The binder covers a surface made of an exposed β-strand, the loops around it and a neighbouring helix on a bacterial class II aldolase/adducin N-terminal domain-containing protein. It is a 69-residue minibinder. All structures and binding outcomes described here come from computer prediction, and none has been measured.

Target sequence: MRRPRRCRFTAPFYDTRSSAGAVVHLHSCHSVALSMMPDVDEDDFLPPLTPYAIMKLGKVKLLPFFLPGDPAMGEAVRGLAGKRAAVMLASHGPVVAGKDVEAACNAIEELEDTARLAMMTRGMNPRMLTPGQVRELVNGFDVEWDE

Starting binder sequence: PPEPRVIEARLRPNGDDGDDEIEFEVRLGREDGEPPTDEEVEEIADQVRRRLRKFARRQGLNADIDIRV

Modelled complex:
Amino acid sequence: MRRPRRCRFTAPFYDTRSSAGAVVHLHSCHSVALSMMPDVDEDDFLPPLTPYAIMKLGKVKLLPFFLPGDPAMGEAVRGLAGKRAAVMLASHGPVVAGKDVEAACNAIEELEDTARLAMMTRGMNPRMLTPGQVRELVNGFDVEWDE
Amino acid sequence: PPEPRVIEARLRPNGDDGDDEIEFEVRLGREDGEPPTDEEVEEIADQVRRRLRKFARRQGLNADIDIRV
Repeated sequence: MRRPRRCRFTAPFYDTRSSAGAVVHLHSCHSVALSMMPDVDEDDFLPPLTPYAIMKLGKVKLLPFFLPGDPAMGEAVRGLAGKRAAVMLASHGPVVAGKDVEAACNAIEELEDTARLAMMTRGMNPRMLTPGQVRELVNGFDVEWDE
Repeated sequence: PPEPRVIEARLRPNGDDGDDEIEFEVRLGREDGEPPTDEEVEEIADQVRRRLRKFARRQGLNADIDIRV
């Protein structure tokens, strides 16, 4: 039985994260733009510009572009959803899980805000959080940080 | 196990242009084994509607909100 548009990439989060009460997907402009940049770290998509993204999202993984309807997209998301609360689908948009609607919305807004900052400061050599500062946040706020 | 109740919400810029800008899916009633009442579902749908309206305002979007239960 075929069901259009239902649960292509949301079901993996619900299936692998017992805490997931809401999953949000957004075709957000700055996140998409950042995913097009050749120097992005695919394993840690967001540069450490603010503490808020680290605290609300943890690590975000950039997944490659998938054609509409490609079953490989759901498989790729399923492989990560138990380890990451958020993934970025290249040229498409982020998908974020939260414990409830408010948490998921706050997290995906933070993802887009950080991507906007990244695009605004591109080429400007901005000061970023140091690896030590990131570790302090991860440890101090019990952030999920997939090594 | 009983099938969860699902709320789908879409925020669409400029109303009926057909683009899905934001997709929400909220899964209800799974943990205690008892299905949520119609009142409980409506309360969560209202929460989703309020949050999406707030989100649209913060992003500067003029958009219709479409909720399906």

At the outset, the binder's second strand pairs with the target strand through backbone hydrogen bonds to Val23 and His25. The binder's helix lies against the target helix bearing Val101, Cys105 and Glu109. Each step makes one substitution in the current lead, initially the starting design, and the lead changes only where stated.

The first step puts leucine in place of binder Glu25, which hydrogen-bonds to target Thr10, Tyr14 and Val23. Predicted affinity is about the same. Leucine keeps the backbone bonds and packs against target Arg6, Thr10 and Tyr14, so nonpolar contact may make up for the lost bond to Thr10.

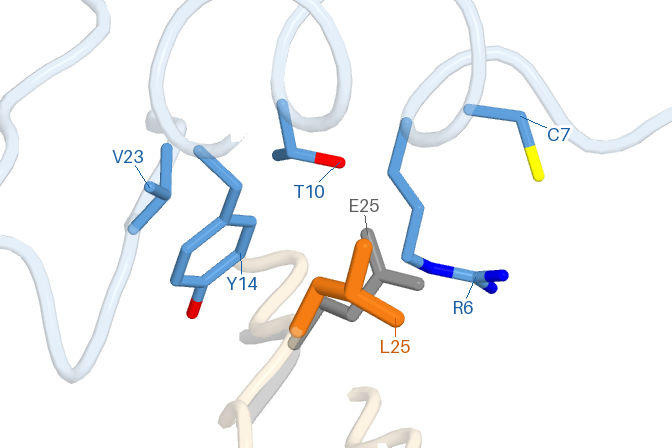
Leucine in place of binder Glu25, with the old side chain gray, the new one orange and target Arg6, Thr10, Tyr14 and Val23 blue. Throughout, dashed lines are the polar contacts of just the one model drawn; the text counts only contacts that most of the models share.

Next comes phenylalanine in place of Gln59, a binder helix residue that only grazes target Asp113. Predicted affinity increases greatly, and this design becomes the current lead. The ring rests against target Leu26, Ser28 and Glu112, probably burying surface that glutamine left uncovered. Elsewhere, binder Arg27 extends the strand pairing to target Gly21, and binder Gln47 hydrogen-bonds to target Glu102.

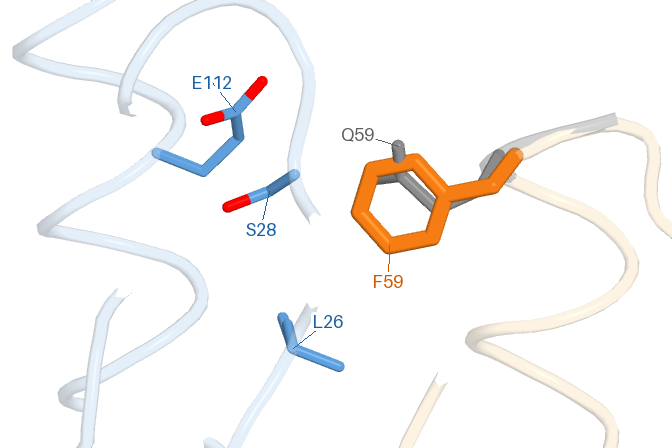
Phenylalanine in place of binder Gln59, with target Leu26, Ser28 and Glu112.

Threonine is then tried in place of binder Arg30, a loop residue in faint contact with target Ser18. The predicted effect is neutral. Threonine finds no lasting partner, and binder Phe59 loses touch with target Ser28, but arginine apparently has little to contribute in this lead.

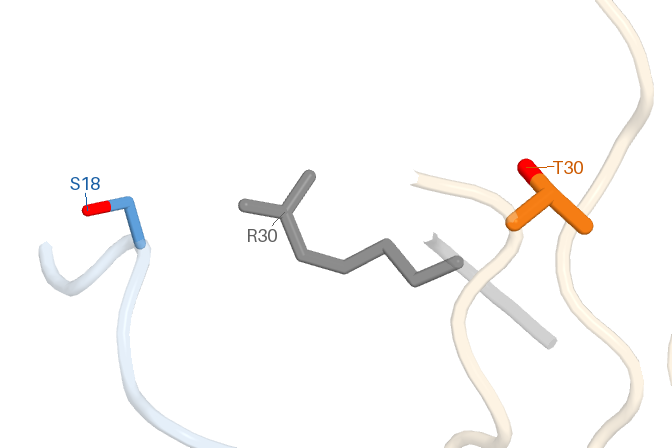
Threonine in place of binder Arg30, beside target Ser18.

On the binder helix, arginine goes in place of Lys54, which forms a salt bridge with target Glu109. Predicted binding is essentially unchanged. Arginine makes the same bridge, suggesting that either positive side chain serves.

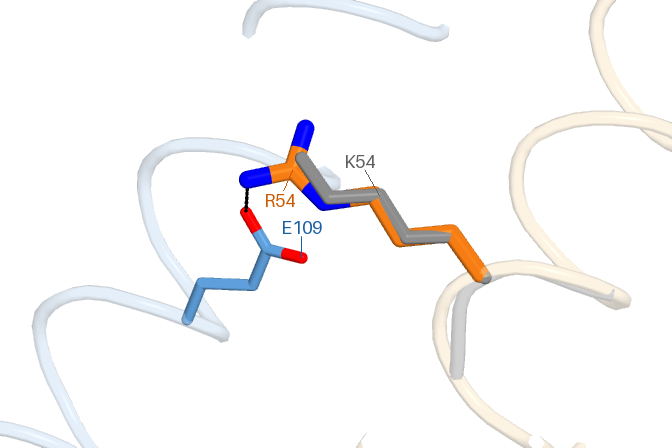
Arginine in place of binder Lys54, with target Glu109.

One helical turn along, histidine takes the place of binder Arg58, now salt-bridged to target Asp113. The variant outperforms in silico and becomes the current lead. Histidine makes no stable target contact, so local interactions do not explain the gain. The benefit may be indirect: binder Arg30 now packs against target Tyr14 and hydrogen-bonds to the backbone of that residue and of target Arg17.

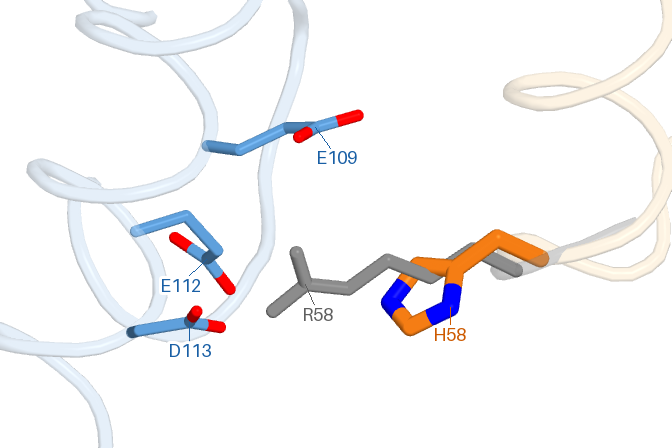
Histidine in place of binder Arg58, with target Glu109, Glu112 and Asp113.

The following step puts glutamine in place of binder Glu25, which in this lead forms a salt bridge with target Arg5 besides contacting Thr10, Tyr14 and Val23. Predicted affinity is much lower. Glutamine keeps the other contacts but cannot form the bridge, and binder Arg30 lets go of target Tyr14 and Arg17. These losses may explain the contrast with leucine, which was also uncharged but entered a design that had neither interaction to lose.

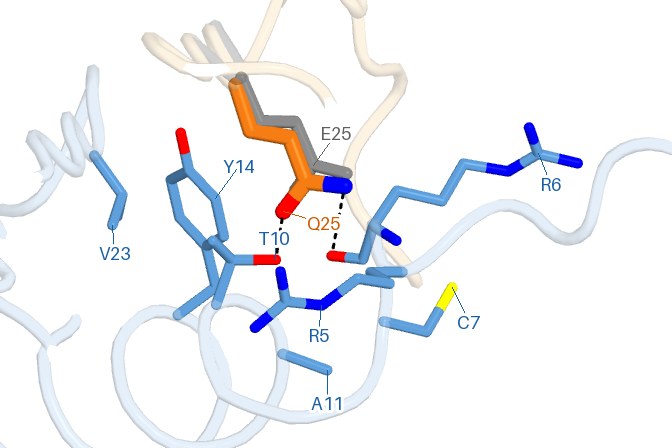
Glutamine in place of binder Glu25, with target Arg5, Thr10, Tyr14 and Val23.

Next door is tyrosine in place of binder Phe24, whose ring sits against target Val24 and Cys105. Predicted binding is far weaker. Tyrosine touches target Val24 and Val101 but leaves Cys105, and the binder shifts. The added hydroxyl is probably hard to accommodate in this nonpolar space between strand and helix.

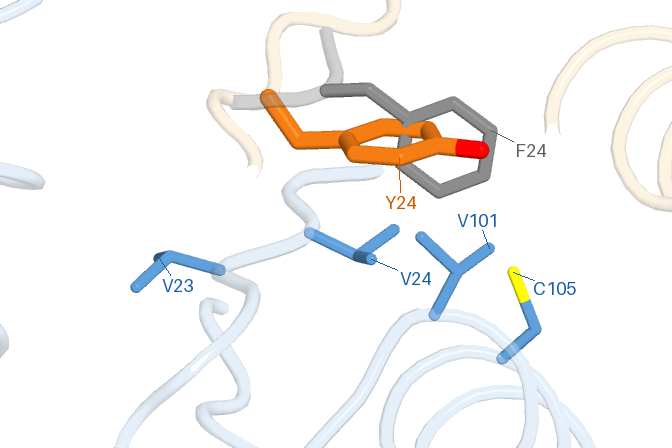
Tyrosine in place of binder Phe24, with target Val24, Val101 and Cys105.

Histidine is tested in place of binder Gln47, a helix residue that leans on target Val101 and hydrogen-bonds to Glu102. Predicted affinity decreases sharply. Histidine touches both residues but makes no hydrogen bond, perhaps because its rigid ring cannot position a donor as glutamine's flexible amide does.

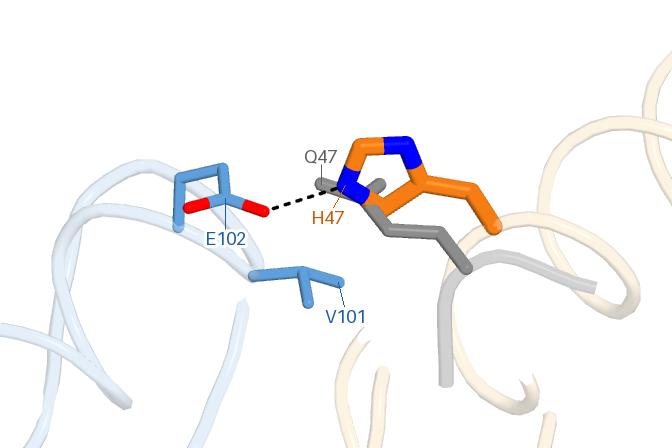
Histidine in place of binder Gln47, with target Val101 and Glu102.

In the loop entering the binder's second strand, asparagine goes in place of Glu21, whose backbone bonds to that of target His27. The predicted effect is strongly negative. That bond survives, leaving no clear local cause. Farther away, binder Gln47 loses target Val101 and Glu102, and binder Arg30 loses target Arg17, which hints at a subtle change in how the binder sits.

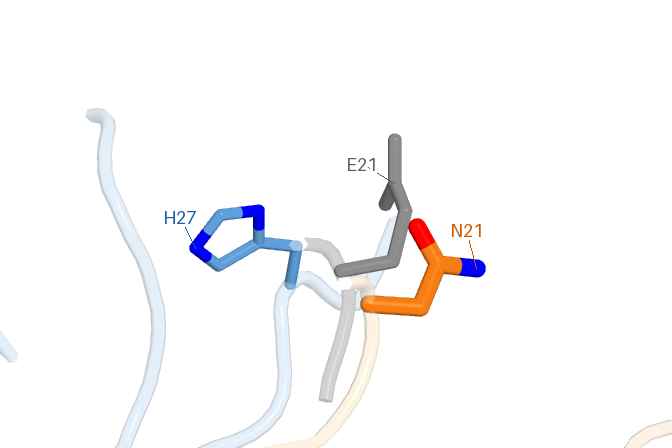
Asparagine in place of binder Glu21, with target His27.

Serine is then placed at the position of binder Arg30, which by now packs against target Tyr14 and hydrogen-bonds to the backbone of Tyr14, Arg17, Ser18 and Ala20. This variant underperforms badly in silico. Serine holds none of these contacts and is presumably too short to reach. The similarly small threonine was tolerated before this network formed, so the cost of a substitution appears to depend on its background.

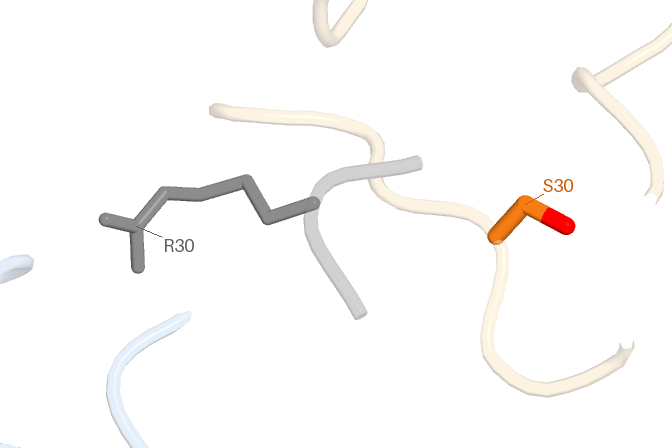
Serine in place of binder Arg30, with no target residue near enough to draw.

The adjacent substitution is arginine in place of binder Glu31, a loop residue with no persistent target contact. Predicted affinity falls steeply. Arginine also finds no partner, and binder Phe59 loses target Ser28. Reversing a charge could disturb the loop carrying Arg30, but the contacts do not establish a cause.

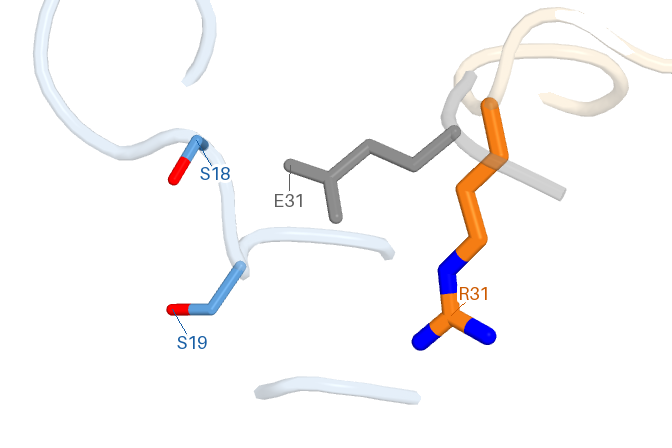
Arginine in place of binder Glu31, near target Ser18 and Ser19.

Another step puts proline in place of binder Glu21, the backbone partner of target His27. Predicted affinity is higher, and this design becomes the current lead. Proline preserves the backbone bond and also packs against His27. Its ring restricts the backbone and may hold the entrance to the strand in a suitable shape, which neither glutamate nor asparagine would enforce.

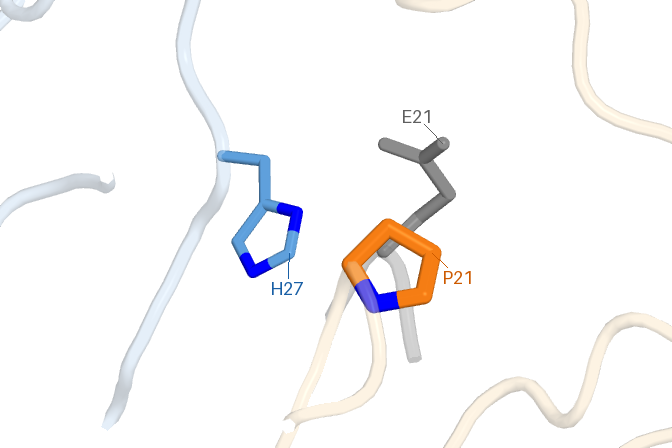
Proline in place of binder Glu21, with target His27.

In the same loop, tyrosine is introduced in place of binder Asp19, which only brushes target His27 and His92. Predicted binding is much weaker. Tyrosine makes no lasting contact, while target His27 loses its hydrogen bond with binder Asp20 and its packing against binder Pro21. Aspartate may matter mainly for shaping the loop.

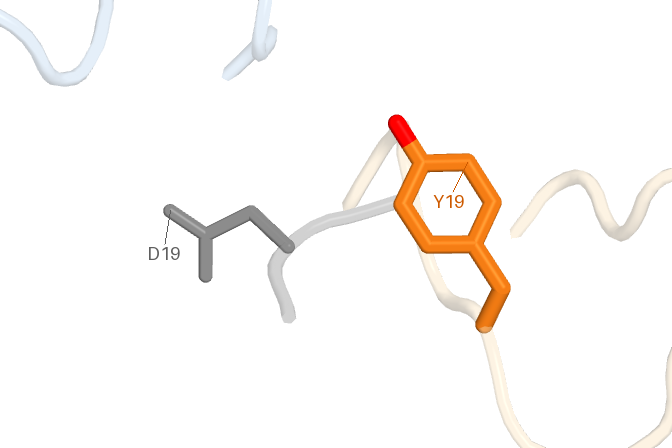
Tyrosine in place of binder Asp19, with no target residue near enough to draw.

On the binder's third strand, glutamate goes in place of Asp66, which has no regular contact with the target. Predicted affinity holds level. Glutamate keeps the charge and likewise stays clear of the target, so little change is plausible.

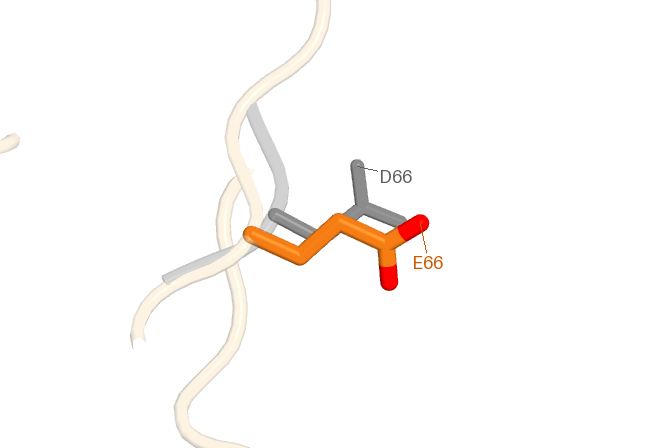
Glutamate in place of binder Asp66, with no target residue near enough to draw.

Serine is next tried in place of binder Asp19, at the fringe of target His27 and His92. Predicted affinity decreases greatly. Serine has no stable partner, the binder moves, and its Asp20 and Pro21 lose their hydrogen bonds to target His27. Since small and large replacements both disrupt this loop's contacts, the likely issue is the loss of aspartate itself.

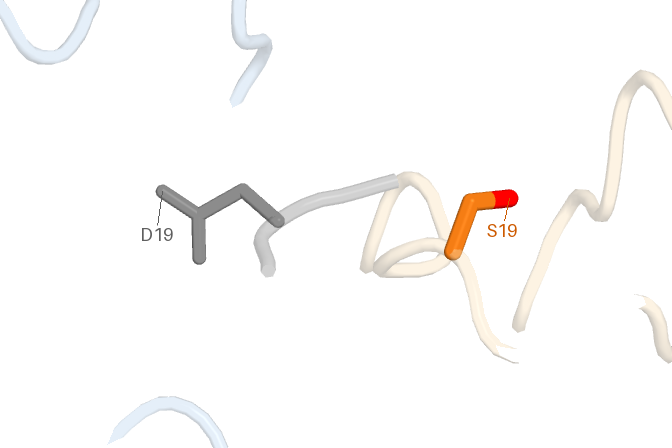
Serine in place of binder Asp19, with no target residue near enough to draw.

On the binder's first strand comes tryptophan in place of Arg10, which lies near the like charges of target Arg5 and Arg8. The design underperforms by a wide margin in silico. Tryptophan removes the apparent repulsion but gains no steady contact, and the binder shifts and loses its hydrogen bonds to target His27. Any electrostatic relief seems to be outweighed by that rearrangement.

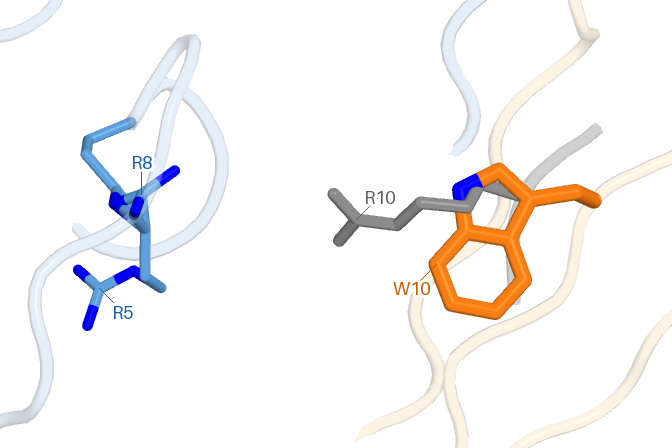
Tryptophan in place of binder Arg10, with target Arg5 and Arg8.

Threonine then goes in place of binder Ile22, a strand residue resting on target Leu26. The predicted effect is large and negative. Threonine still touches Leu26, but the binder is displaced and its Pro21 separates from target His27. A smaller, polar side chain probably anchors this end of the strand less well.

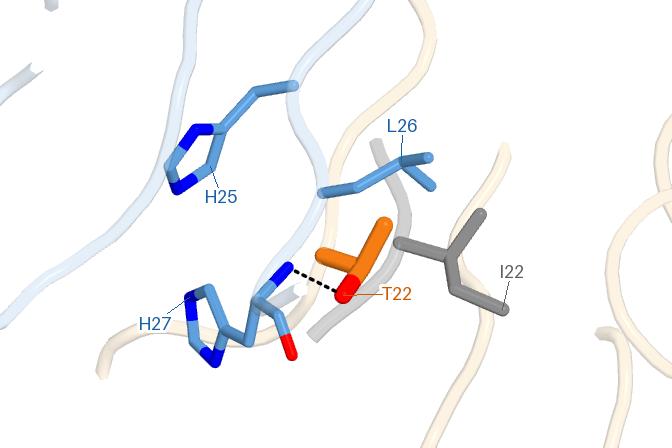
Threonine in place of binder Ile22, with target His25, Leu26 and His27.

A further step puts tryptophan in place of binder Arg30, which grips the target backbone at Tyr14, Arg17, Ser18 and Ala20. Predicted affinity is far lower. Tryptophan settles on no target residue, and the binder changes position. Together with serine, this suggests that the established network needs arginine's reach and hydrogen-bond donors, which bulk cannot replace.

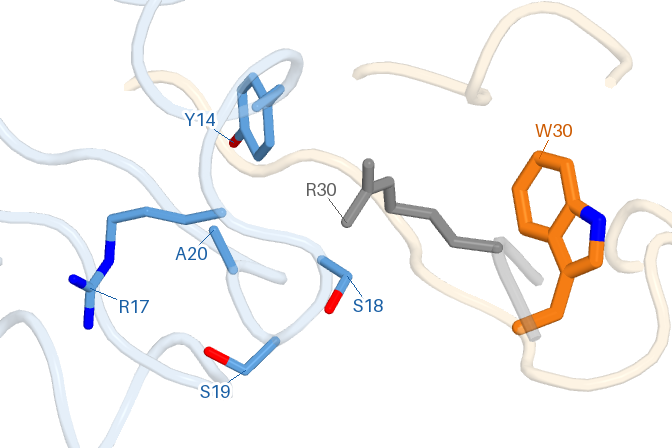
Tryptophan in place of binder Arg30, with target Tyr14, Arg17, Ser18 and Ala20.

Tyrosine is also tested in place of binder Asp20, a loop residue linked to target His27 by a backbone hydrogen bond. Predicted binding weakens markedly. Tyrosine only skims target Ser28, the binder shifts, and binder Pro21 also loses its bond to His27. The bulky ring may not suit the loop shape these bonds require.

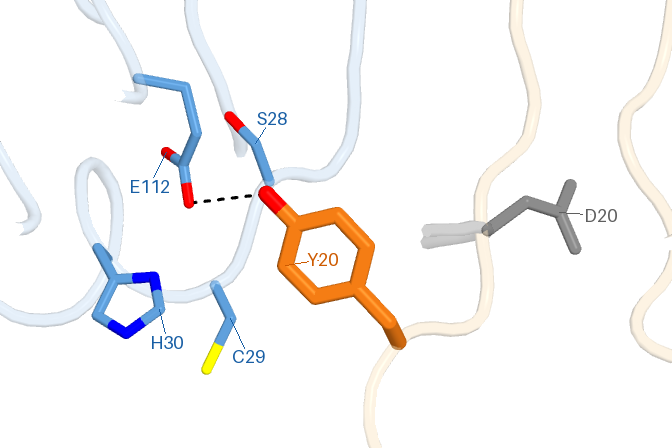
Tyrosine in place of binder Asp20, with target Ser28, Cys29, His30 and Glu112.

The best design overall carries proline in place of Glu21, histidine in place of Arg58 and phenylalanine in place of Gln59. Its predicted affinity is much higher than that of the starting design, and its interface is modelled with confidence.

Final binder sequence: PPEPRVIEARLRPNGDDGDDPIEFEVRLGREDGEPPTDEEVEEIADQVRRRLRKFARHFGLNADIDIRV

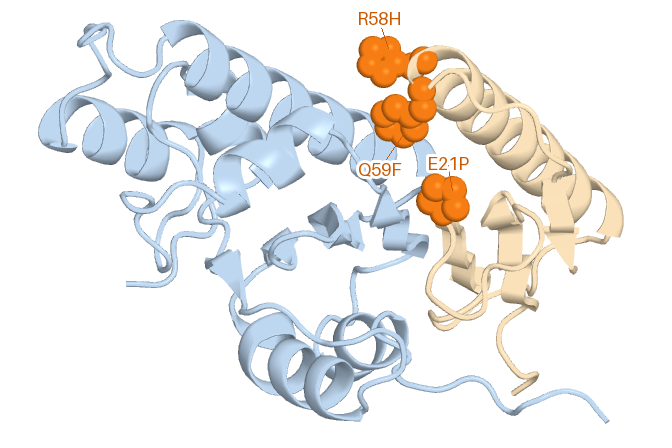
The final complex, with the target pale blue, the binder pale orange and side chains that differ from the start as orange spheres.

Against this target, the predictions favor a binder strand paired along target Gly21 to His27 and supported by nonpolar side chains. Binder Ile22 and Phe59 cover target Leu26, Phe24 fits against target Val24 and Cys105, and Phe55 spans the target strand and helix. Proline suits the strand entrance at binder position 21, preceded by Asp19 and Asp20.

Around that core, the predictions favor specific polar partners: binder Glu25 near the target's basic N-terminal segment, Arg30 reaching the target backbone from Tyr14 to Ala20, Gln47 bonding to target Glu102, and lysine or arginine at binder position 54 facing target Glu109. At binder position 58, histidine is preferred even at the cost of a salt bridge.

The predictions argue against adding hydroxyls at binder positions 22 and 24, and against replacing Arg30 once its network has formed. They also warn against treating binder Arg10, Asp19 or Glu31 as free to change merely because they show little favorable contact with the target.